Mutations in a minibinder designed against a Paraburkholderia sigma-70 region 4 domain protein

Target, an RNA polymerase sigma factor 70 region 4 type 2 domain-containing protein from Paraburkholderia: MINQDSIAGIESLPRIWAFALRLTEQERDAERLVVQACRRFSAGDLSRGASRCLRPLHRFFSIMATLWLEEGYAQRYAQLRPLGGDCACAPGDSRERPATECIHCLLRHAVASLPDSQRVPMLLVLVEGLSYAEAGDVLGISKNEVAEIVAQGRAKVAGMLSKHRQYSGAWQSELC

Starting binder, 70 residues: MSLYKDPKGQIMARLIIPAMKLNLEMGFTPEEIMKASEENIKDKKYLEFVKEVQKEYVKELKKSGGGLKN

The two are predicted to dock like this:
């Protein structure tokens, strides 16, 4: 029987793509990362830590995080963009609003500014919705280590957002 | 159909092929992959797009004489 995650490369591809795009911030680079992750998945065993039985989606996250953090993909792909221009995260009508006035653009930029050692666990937990235990399994670290990293990242993001008076504290309500 | 012309749809079409290859290499038949996709994908527009890409890919595999691990 093929369960919900057996065909993870196809069923879960939108989520795999979204994570790759958050890592690389460039569609072309995200495409390359996903293709490489598929190759590594079929080869059977690349992930951080001694992961035994990740669901296929989480195994893709583990492979992509490993490529990014340990195999030089972060250095290959220029990723940091200045916060600027028009807001692009909401459909249509938000194009009239500067990114500096949109809480989602500010939050995304603040997370993107974190060191990768904090940014990747933050993406797994806060964007992809993994529990601390699940993110720990993906990254090959304990859930307590994930919790500490996320707390540090949250504190840095809060500090960045508090410098924009309009959005002070707002990101904490988005941690549901 | 029209999803192939959209820039995001073109990216997704290119990504479905490596994902299909992954599952063929894991030993699933094209029929098993298509059935699982139909059972597991809840977004109807995305499912229809996936089915079109998979059908074209399987057709190309049979035409080139390659493809199935069996």
């Amino acid at each position: 029987m093929i369960n919900q995650d057996s065909i993870a490369g196809i069923e879960s591809l939108p989520r795999i793509w979204a994570f790759a795009l958050r890592l690389t911030e460039q569609e072309r680079d995200a495409e390359r990362l996903v293709v490489q992750a598929c190759r590594r998945f079929s080869a059977g065993d690349l992930s951080r830590g001694a992961s035994r039985c990740l669901r296929p989606l989480h195994r893709f996250f583990s492979i992509m995080a490993t490529l990014w953090l340990e195999e030089g993909y972060a250095q290959r792909y220029a990723q940091l963009r200045p916060l600027g221009g028009d807001c692009a995260c909401a459909p249509g009508d938000s194009r009239e609003r500067p990114a500096t006035e949109c809480i989602h653009c500010l939050l995304r930029h603040a997370v993107a500014s974190l060191p990768d050692s904090q940014r990747v666990p933050m993406l797994l937990v806060l964007v992809e919705g993994l529990s601390y235990a699940e993110a720990g399994d993906v990254l090959g670290i304990s859930k307590n280590e994930v919790a500490e990293i996320v707390a540090q990242g949250r504190a840095k993001v809060a500090g960045m957002l508090s410098k924009h008076r309009q959005y002070s504290g707002a990101w904490q309500s988005e941690l549901c | 159909m029209s999803l192939y012309k959209d820039p995001k749809g073109q990216i997704m079409a290119r990504l479905i092929i490596p994902a299909m290859k992954l599952n063929l290499e894991m030993g699933f038949t094209p029929e098993e992959i298509m059935k699982a996709s139909e059972e597991n994908i809840k977004d109807k527009k995305y499912l229809e797009f996936v089915k079109e890409v998979q059908k074209e890919y399987v057709k190309e595999l049979k035409k080139s004489g390659g493809g199935l691990k069996n």

The site is largely helical and lies mainly toward the target's N terminus. It presents a nonpolar surface that includes I2, I7, I10, L13, P14, W17, V34 and C38, along with the acidic residues E11, E27 and E31. In the starting design, the binder's first helix lies across this surface, with I11, M12 and L15 against target W17, and R14 in a salt bridge with target E31. The second and third helices and the connecting loops meet the stretch from target I2 to P14.

All structures and binding effects described here are computational predictions, not measurements. Each mutant is made from, and compared with, the best design so far, called the baseline.

Mutant 1. For the N23Q and I41N double mutant, predicted affinity falls sharply relative to the baseline. Binder N23, in the first helix, originally rests against target I7, and binder I41, in a loop, lies against target E11. Glutamine lengthens the first side chain by one methylene, while asparagine puts a polar amide in place of a branched hydrocarbon at the second. The mutant cannot be placed on the target with confidence, so its new contacts are unknown. Crowding at position 23 and weaker packing at position 41 are both plausible, but the two effects cannot be separated. Neither mutation is kept.

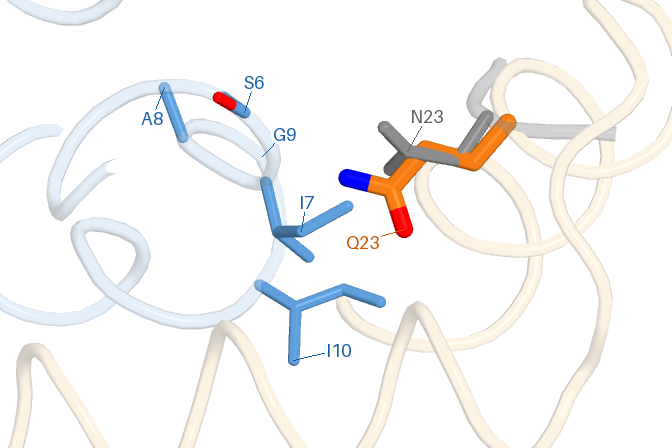
N23Q near target S6 to I10, with the mutant laid onto the earlier design's pose; in the close-ups the old side chain is gray, the new one orange and the target's residues blue. In every panel, a dashed line is a polar contact in that particular model; the text goes by what most predictions agree on, which may be fewer bonds.

Mutant 2. Here M26V greatly lowers predicted binding. In the baseline, binder M26 extends from the first helix to the ring of target F41, whereas the mutant has no reliable bound structure. Methionine is long and flexible and fits well against aromatic rings. Valine is shorter and branches next to the backbone, which also makes it less favorable in a helix. Lost reach or a disturbed helix could therefore account for the result, even though the position stays nonpolar. M26 is retained.

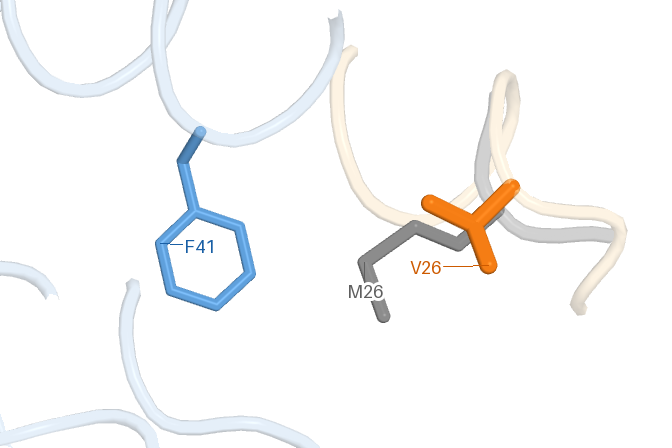
M26V beside target F41, with the mutant laid onto the earlier design's pose.

Mutant 3. With S37I swapped in, the design is predicted to be a stronger binder. Binder S37, in the second helix, only grazes target I7 and I10, while the isoleucine packs against I10. A larger nonpolar side chain probably fills space that the small, polar serine leaves open on this hydrophobic patch. The binder also shifts on the target. Binder I11 gains contact with target E31, binder I16 with target I10, and binder A19 with target S6. Meanwhile, binder P18 leaves target C38, and binder L22 leaves target F41 and S42. The gain may thus reflect the new seating as well as the local packing. S37I enters the baseline.

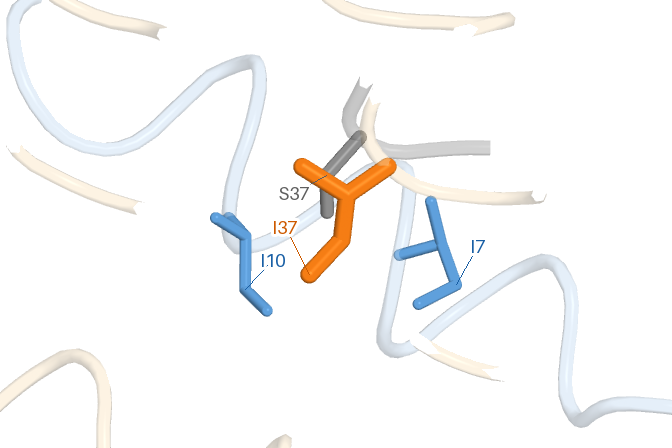
S37I with target I7 and I10.

Mutant 4. For I11K, the prediction is a large loss of affinity. Binder I11, in the first helix, packs against target W17, E27 and E31. The lysine still lies against W17 and E27, and it forms a salt bridge with E31, so the contacts alone do not explain the loss. One possibility is that a flexible, charged side chain covers the tryptophan less well than isoleucine does and pays a price for shedding water. The salt bridge may also add little, since binder R14 pairs with the same glutamate. I11 is retained.

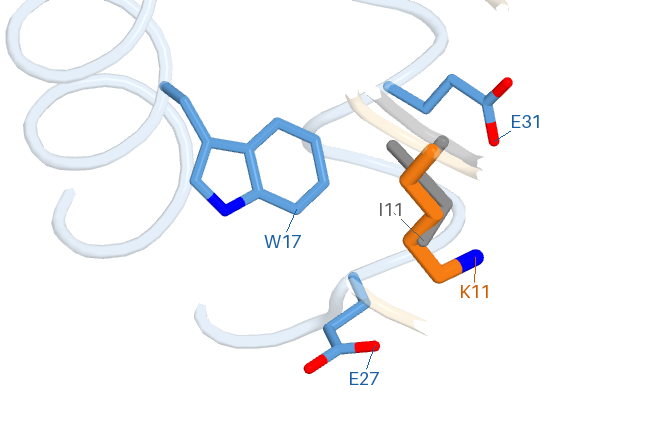
I11K with target W17, E27 and E31.

Mutant 5. P18N renders the binder more potent in its predicted binding to the target. In the current baseline, binder P18 has no persistent contact with the target, whereas the asparagine packs against target V35. Further along the first helix, binder L22 now meets target C38 and S42, and binder N23 forms a hydrogen bond to the backbone of target S6. In exchange, binder I16, A19 and N23 give up packing against target I10, S6 and I2, respectively. Proline lacks the backbone NH needed for regular helical hydrogen bonding and often bends a helix. Its removal may therefore let this helix settle better, which could matter as much as the asparagine side chain. P18N is carried forward.

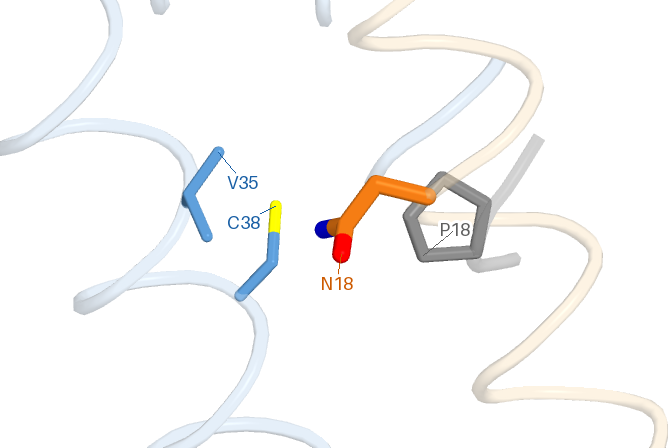
P18N with target V35 and C38.

Mutant 6. In this binder, R14L together with Y46F strongly reduces predicted binding. Binder R14, in the first helix, forms the salt bridge with target E31. Binder Y46, in the third helix, hydrogen bonds to the backbone of target I10 and packs against target P14. Leucine cannot form a salt bridge, and phenylalanine keeps the ring but lacks the hydroxyl. No dependable bound arrangement emerges for the mutant. The loss of either polar anchor could be responsible, and the pair does not show which matters more. Both mutations are discarded.

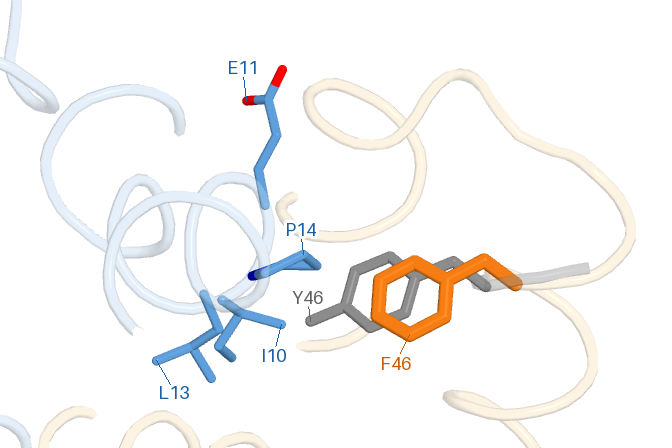
Y46F near target I10, E11, L13 and P14, with the mutant laid onto the earlier design's pose.

Mutant 7. For the M34R mutant, predicted affinity stays about level with the baseline. Binder position 34, in the second helix, makes no lasting contact with the target as either methionine or arginine. The added positive charge apparently has no partner across the interface to attract or repel. The baseline is unchanged.

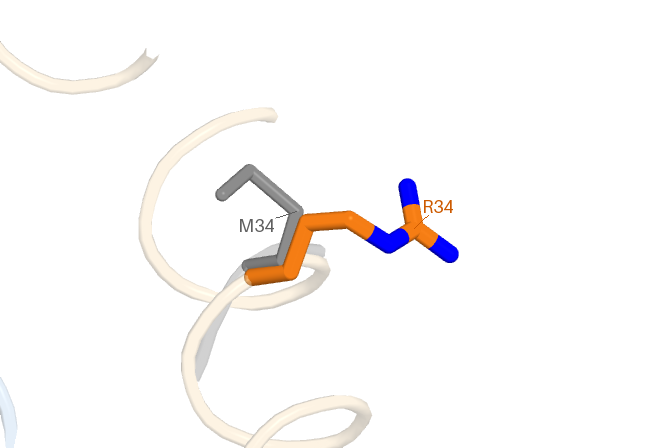
M34R, with no target residue close enough to be drawn.

Mutant 8. Here K55D and N70K together raise predicted binding. Binder position 55 lies in the third helix and position 70 ends the C-terminal loop, and neither engages the target before or after mutation. The new contact appears elsewhere, between binder I33 and target I2. Reversing one charge and adding another might subtly alter how the binder folds or sits, but the contacts offer no direct explanation, and neither mutation can be credited alone. Both join S37I and P18N in the baseline.

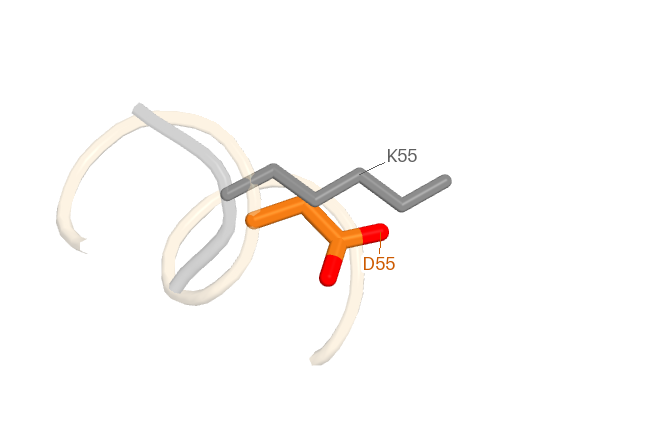
K55D, with no target residue near enough to be drawn.

Mutant 9. With Q10K swapped in, the design is expected to bind much like the baseline. Although binder Q10 sits in the first helix just before the interface residues I11 and M12, it has no stable contact with the target, and neither does the lysine. The contrast with I11K suggests that the cost of a lysine depends on where the side chain points, since adjacent residues in a helix face different directions. Q10K is not adopted.

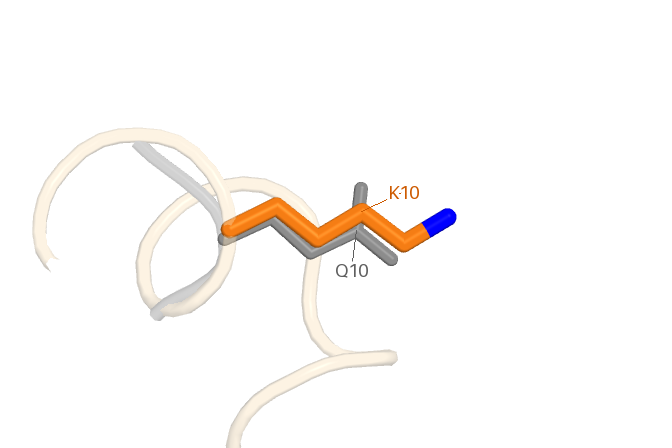
Q10K, with no target residue within drawing range.

Mutant 10. For L22I combined with L68K, the prediction is little or no change in affinity. Binder L22, in the first helix, packs against target C38 and S42, while the isoleucine packs against C38 and R39. The two isomers offer similar nonpolar bulk, which may be why the exchange is tolerated. Binder position 68, in the C-terminal loop, stays out of the interface as either leucine or lysine. The baseline stands.

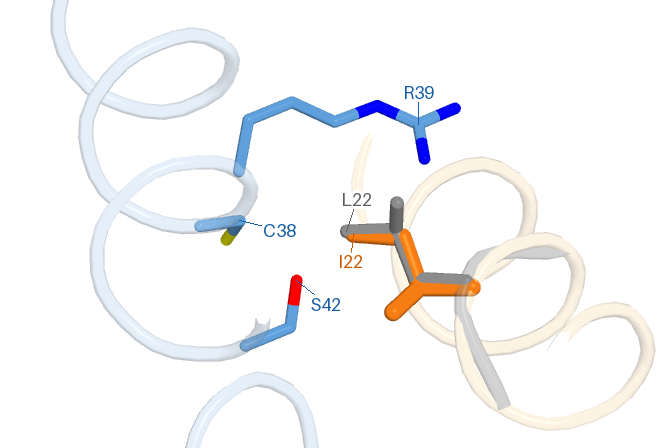
L22I with target C38, R39 and S42.

Mutant 11. E25D leaves the binder about as potent as the baseline in predicted binding. Binder E25, in the first helix, hydrogen bonds to target S42 in the starting design, but in the current baseline it no longer holds any consistent contact. The aspartate holds none either. Shortening a side chain that is already disengaged, while keeping its charge, would be expected to matter little. E25 is retained.

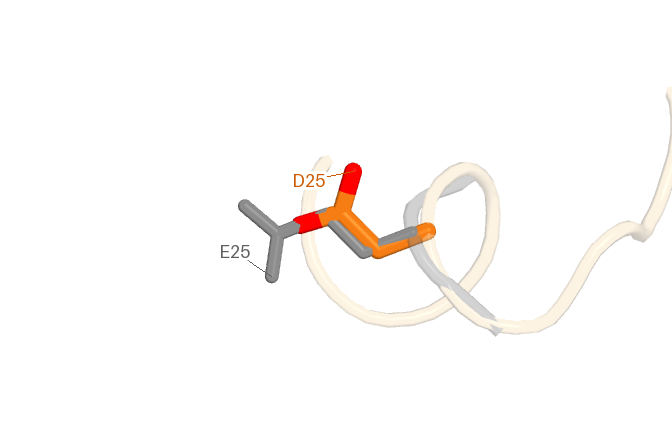
E25D, with no target residue close enough to appear.

Mutant 12. In this binder, I16F together with I33V markedly reduces predicted binding. Binder I16, in the first helix, only brushes target I10 and L13, whereas the phenylalanine packs against I10. Binder position 33, in the second helix, contacts target I2 as both isoleucine and valine. These contacts do not account for so large a loss. The rigid ring may crowd the interface or the binder's own core, or the smaller valine may cover I2 less fully, but neither is tested alone. Both mutations are dropped.

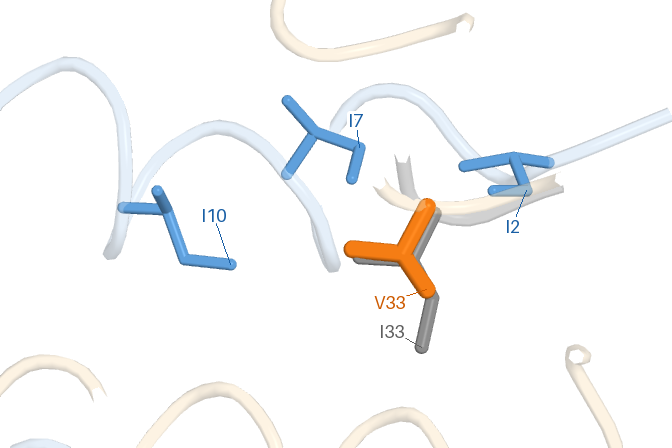
I33V with target I2, I7 and I10.

Mutant 13. For the N18E and E32K double mutant, predicted affinity falls far below the baseline. In the first helix, the glutamate at binder position 18 keeps the contact with target V35 and adds a salt bridge to target R39. In the second, the lysine at binder position 32 packs against target I2, which E32 hardly reaches. However, binder M12 loses target P14, binder I33 loses target I2, and binder N40 loses target I7. The new interactions may come at the expense of better packing elsewhere, although the blame cannot be assigned to either mutation. Neither is carried forward.

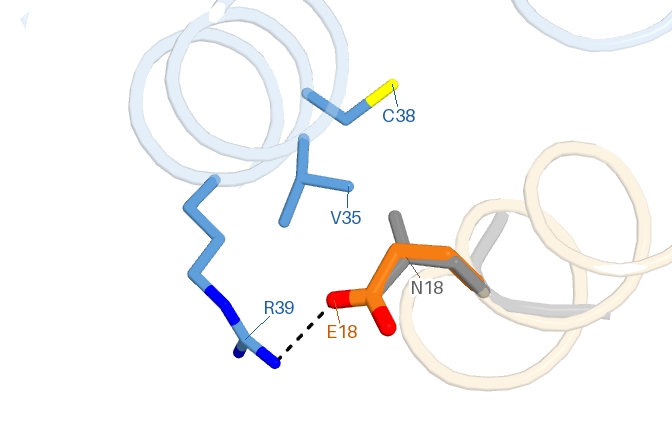
N18E with target V35, C38 and R39.

Mutant 14. Here L22I, made alone, keeps predicted binding roughly steady. The isoleucine preserves the packing against target C38, but it lacks the leucine's contact with target S42 and this time does not engage target R39. Taken with mutant 10, this suggests that either branched nonpolar side chain serves against C38 and that the neighboring contacts matter little. L22 stays in the baseline.

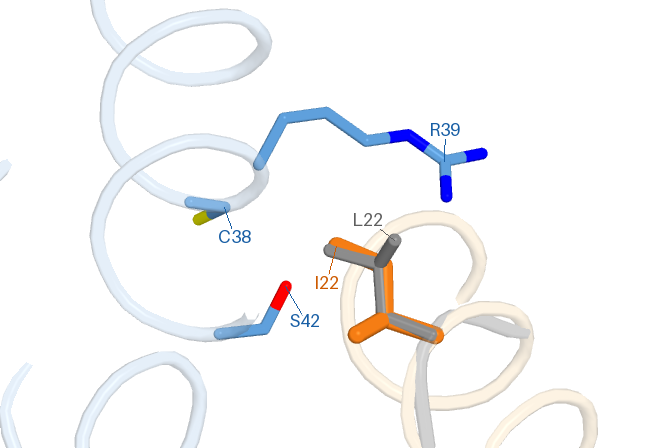
L22I as a single mutation, with target C38, R39 and S42.

Mutant 15. With Y46L swapped in, the design is predicted to be a much weaker binder. Leucine has neither the hydroxyl for a hydrogen bond to the backbone of target I10 nor the flat ring that binder Y46 sets against target P14. The mutant's position on the target cannot be confidently modelled. This single mutation shows that the prediction is sensitive to position 46 itself. Both replacements tried here lack the hydroxyl, which is consistent with an important hydrogen bond, but the phenylalanine is confounded by R14L, and the ring may matter too. Y46 is retained.

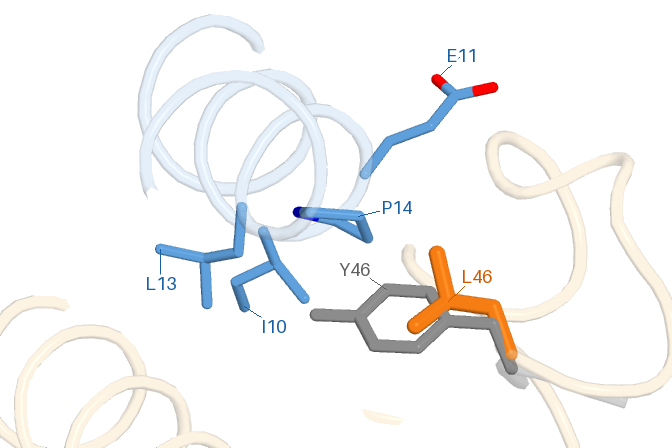
Y46L near target I10, E11, L13 and P14, with the mutant laid onto the earlier design's pose.

Mutant 16. For L68K alone, the prediction is essentially unchanged affinity. As in mutant 10, neither side chain at this position in the binder's C-terminal loop has a sustained contact with the target. That probably explains why a swap from nonpolar to charged makes so little difference. L68K is not adopted.

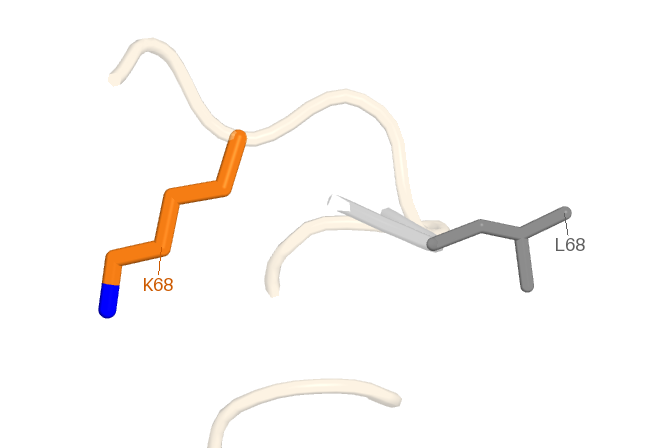
L68K, with the old binder laid onto the new pose and no target residue close enough to be drawn.

The best design overall is mutant 8, which carries P18N, S37I, K55D and N70K. It is predicted to bind far better than the starting design, and its interface is modelled with confidence.

Final binder: MSLYKDPKGQIMARLIINAMKLNLEMGFTPEEIMKAIEENIKDKKYLEFVKEVQDEYVKELKKSGGGLKK

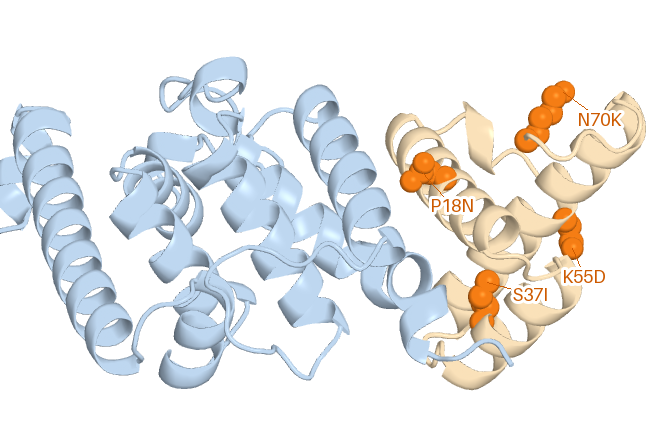
The whole final complex, with the target in pale blue, the binder in pale orange and the side chains that differ from the start as orange spheres.

Against this target, the predictions favor broad nonpolar packing supported by well-placed polar anchors. In the binder's first helix, hydrophobic I11, M12 and L15 together cover target L13, W17 and V34. Binder A19, I37 and V50 surround target I10, and isoleucine is preferred over serine at position 37. Binder F28, I33, A36 and N40 cover target I2 and I7, while binder I41 lies against target E11. Position 18, by target V35, does better with asparagine than with proline, and position 22 accepts leucine or isoleucine against target C38.

The polar anchors are binder R14, paired with target E31, and binder N23 and Y46, which hydrogen bond to the backbone of target S6 and I10, respectively. The case for keeping tyrosine at position 46 is the most direct, since R14 and N23 are changed only in double mutants.

The predictions disfavor lysine at binder position 11, leucine at 46 and, at least in the starting pose, valine at 26. They also disfavor the pairs N23Q with I41N, R14L with Y46F, I16F with I33V, and N18E with E32K. An added salt bridge or contact is not in itself a sign of improvement. Away from the interface, binder positions 10, 25, 34 and 68 tolerate the substitutions tried, while K55D with N70K is favored for reasons that the contacts leave unclear.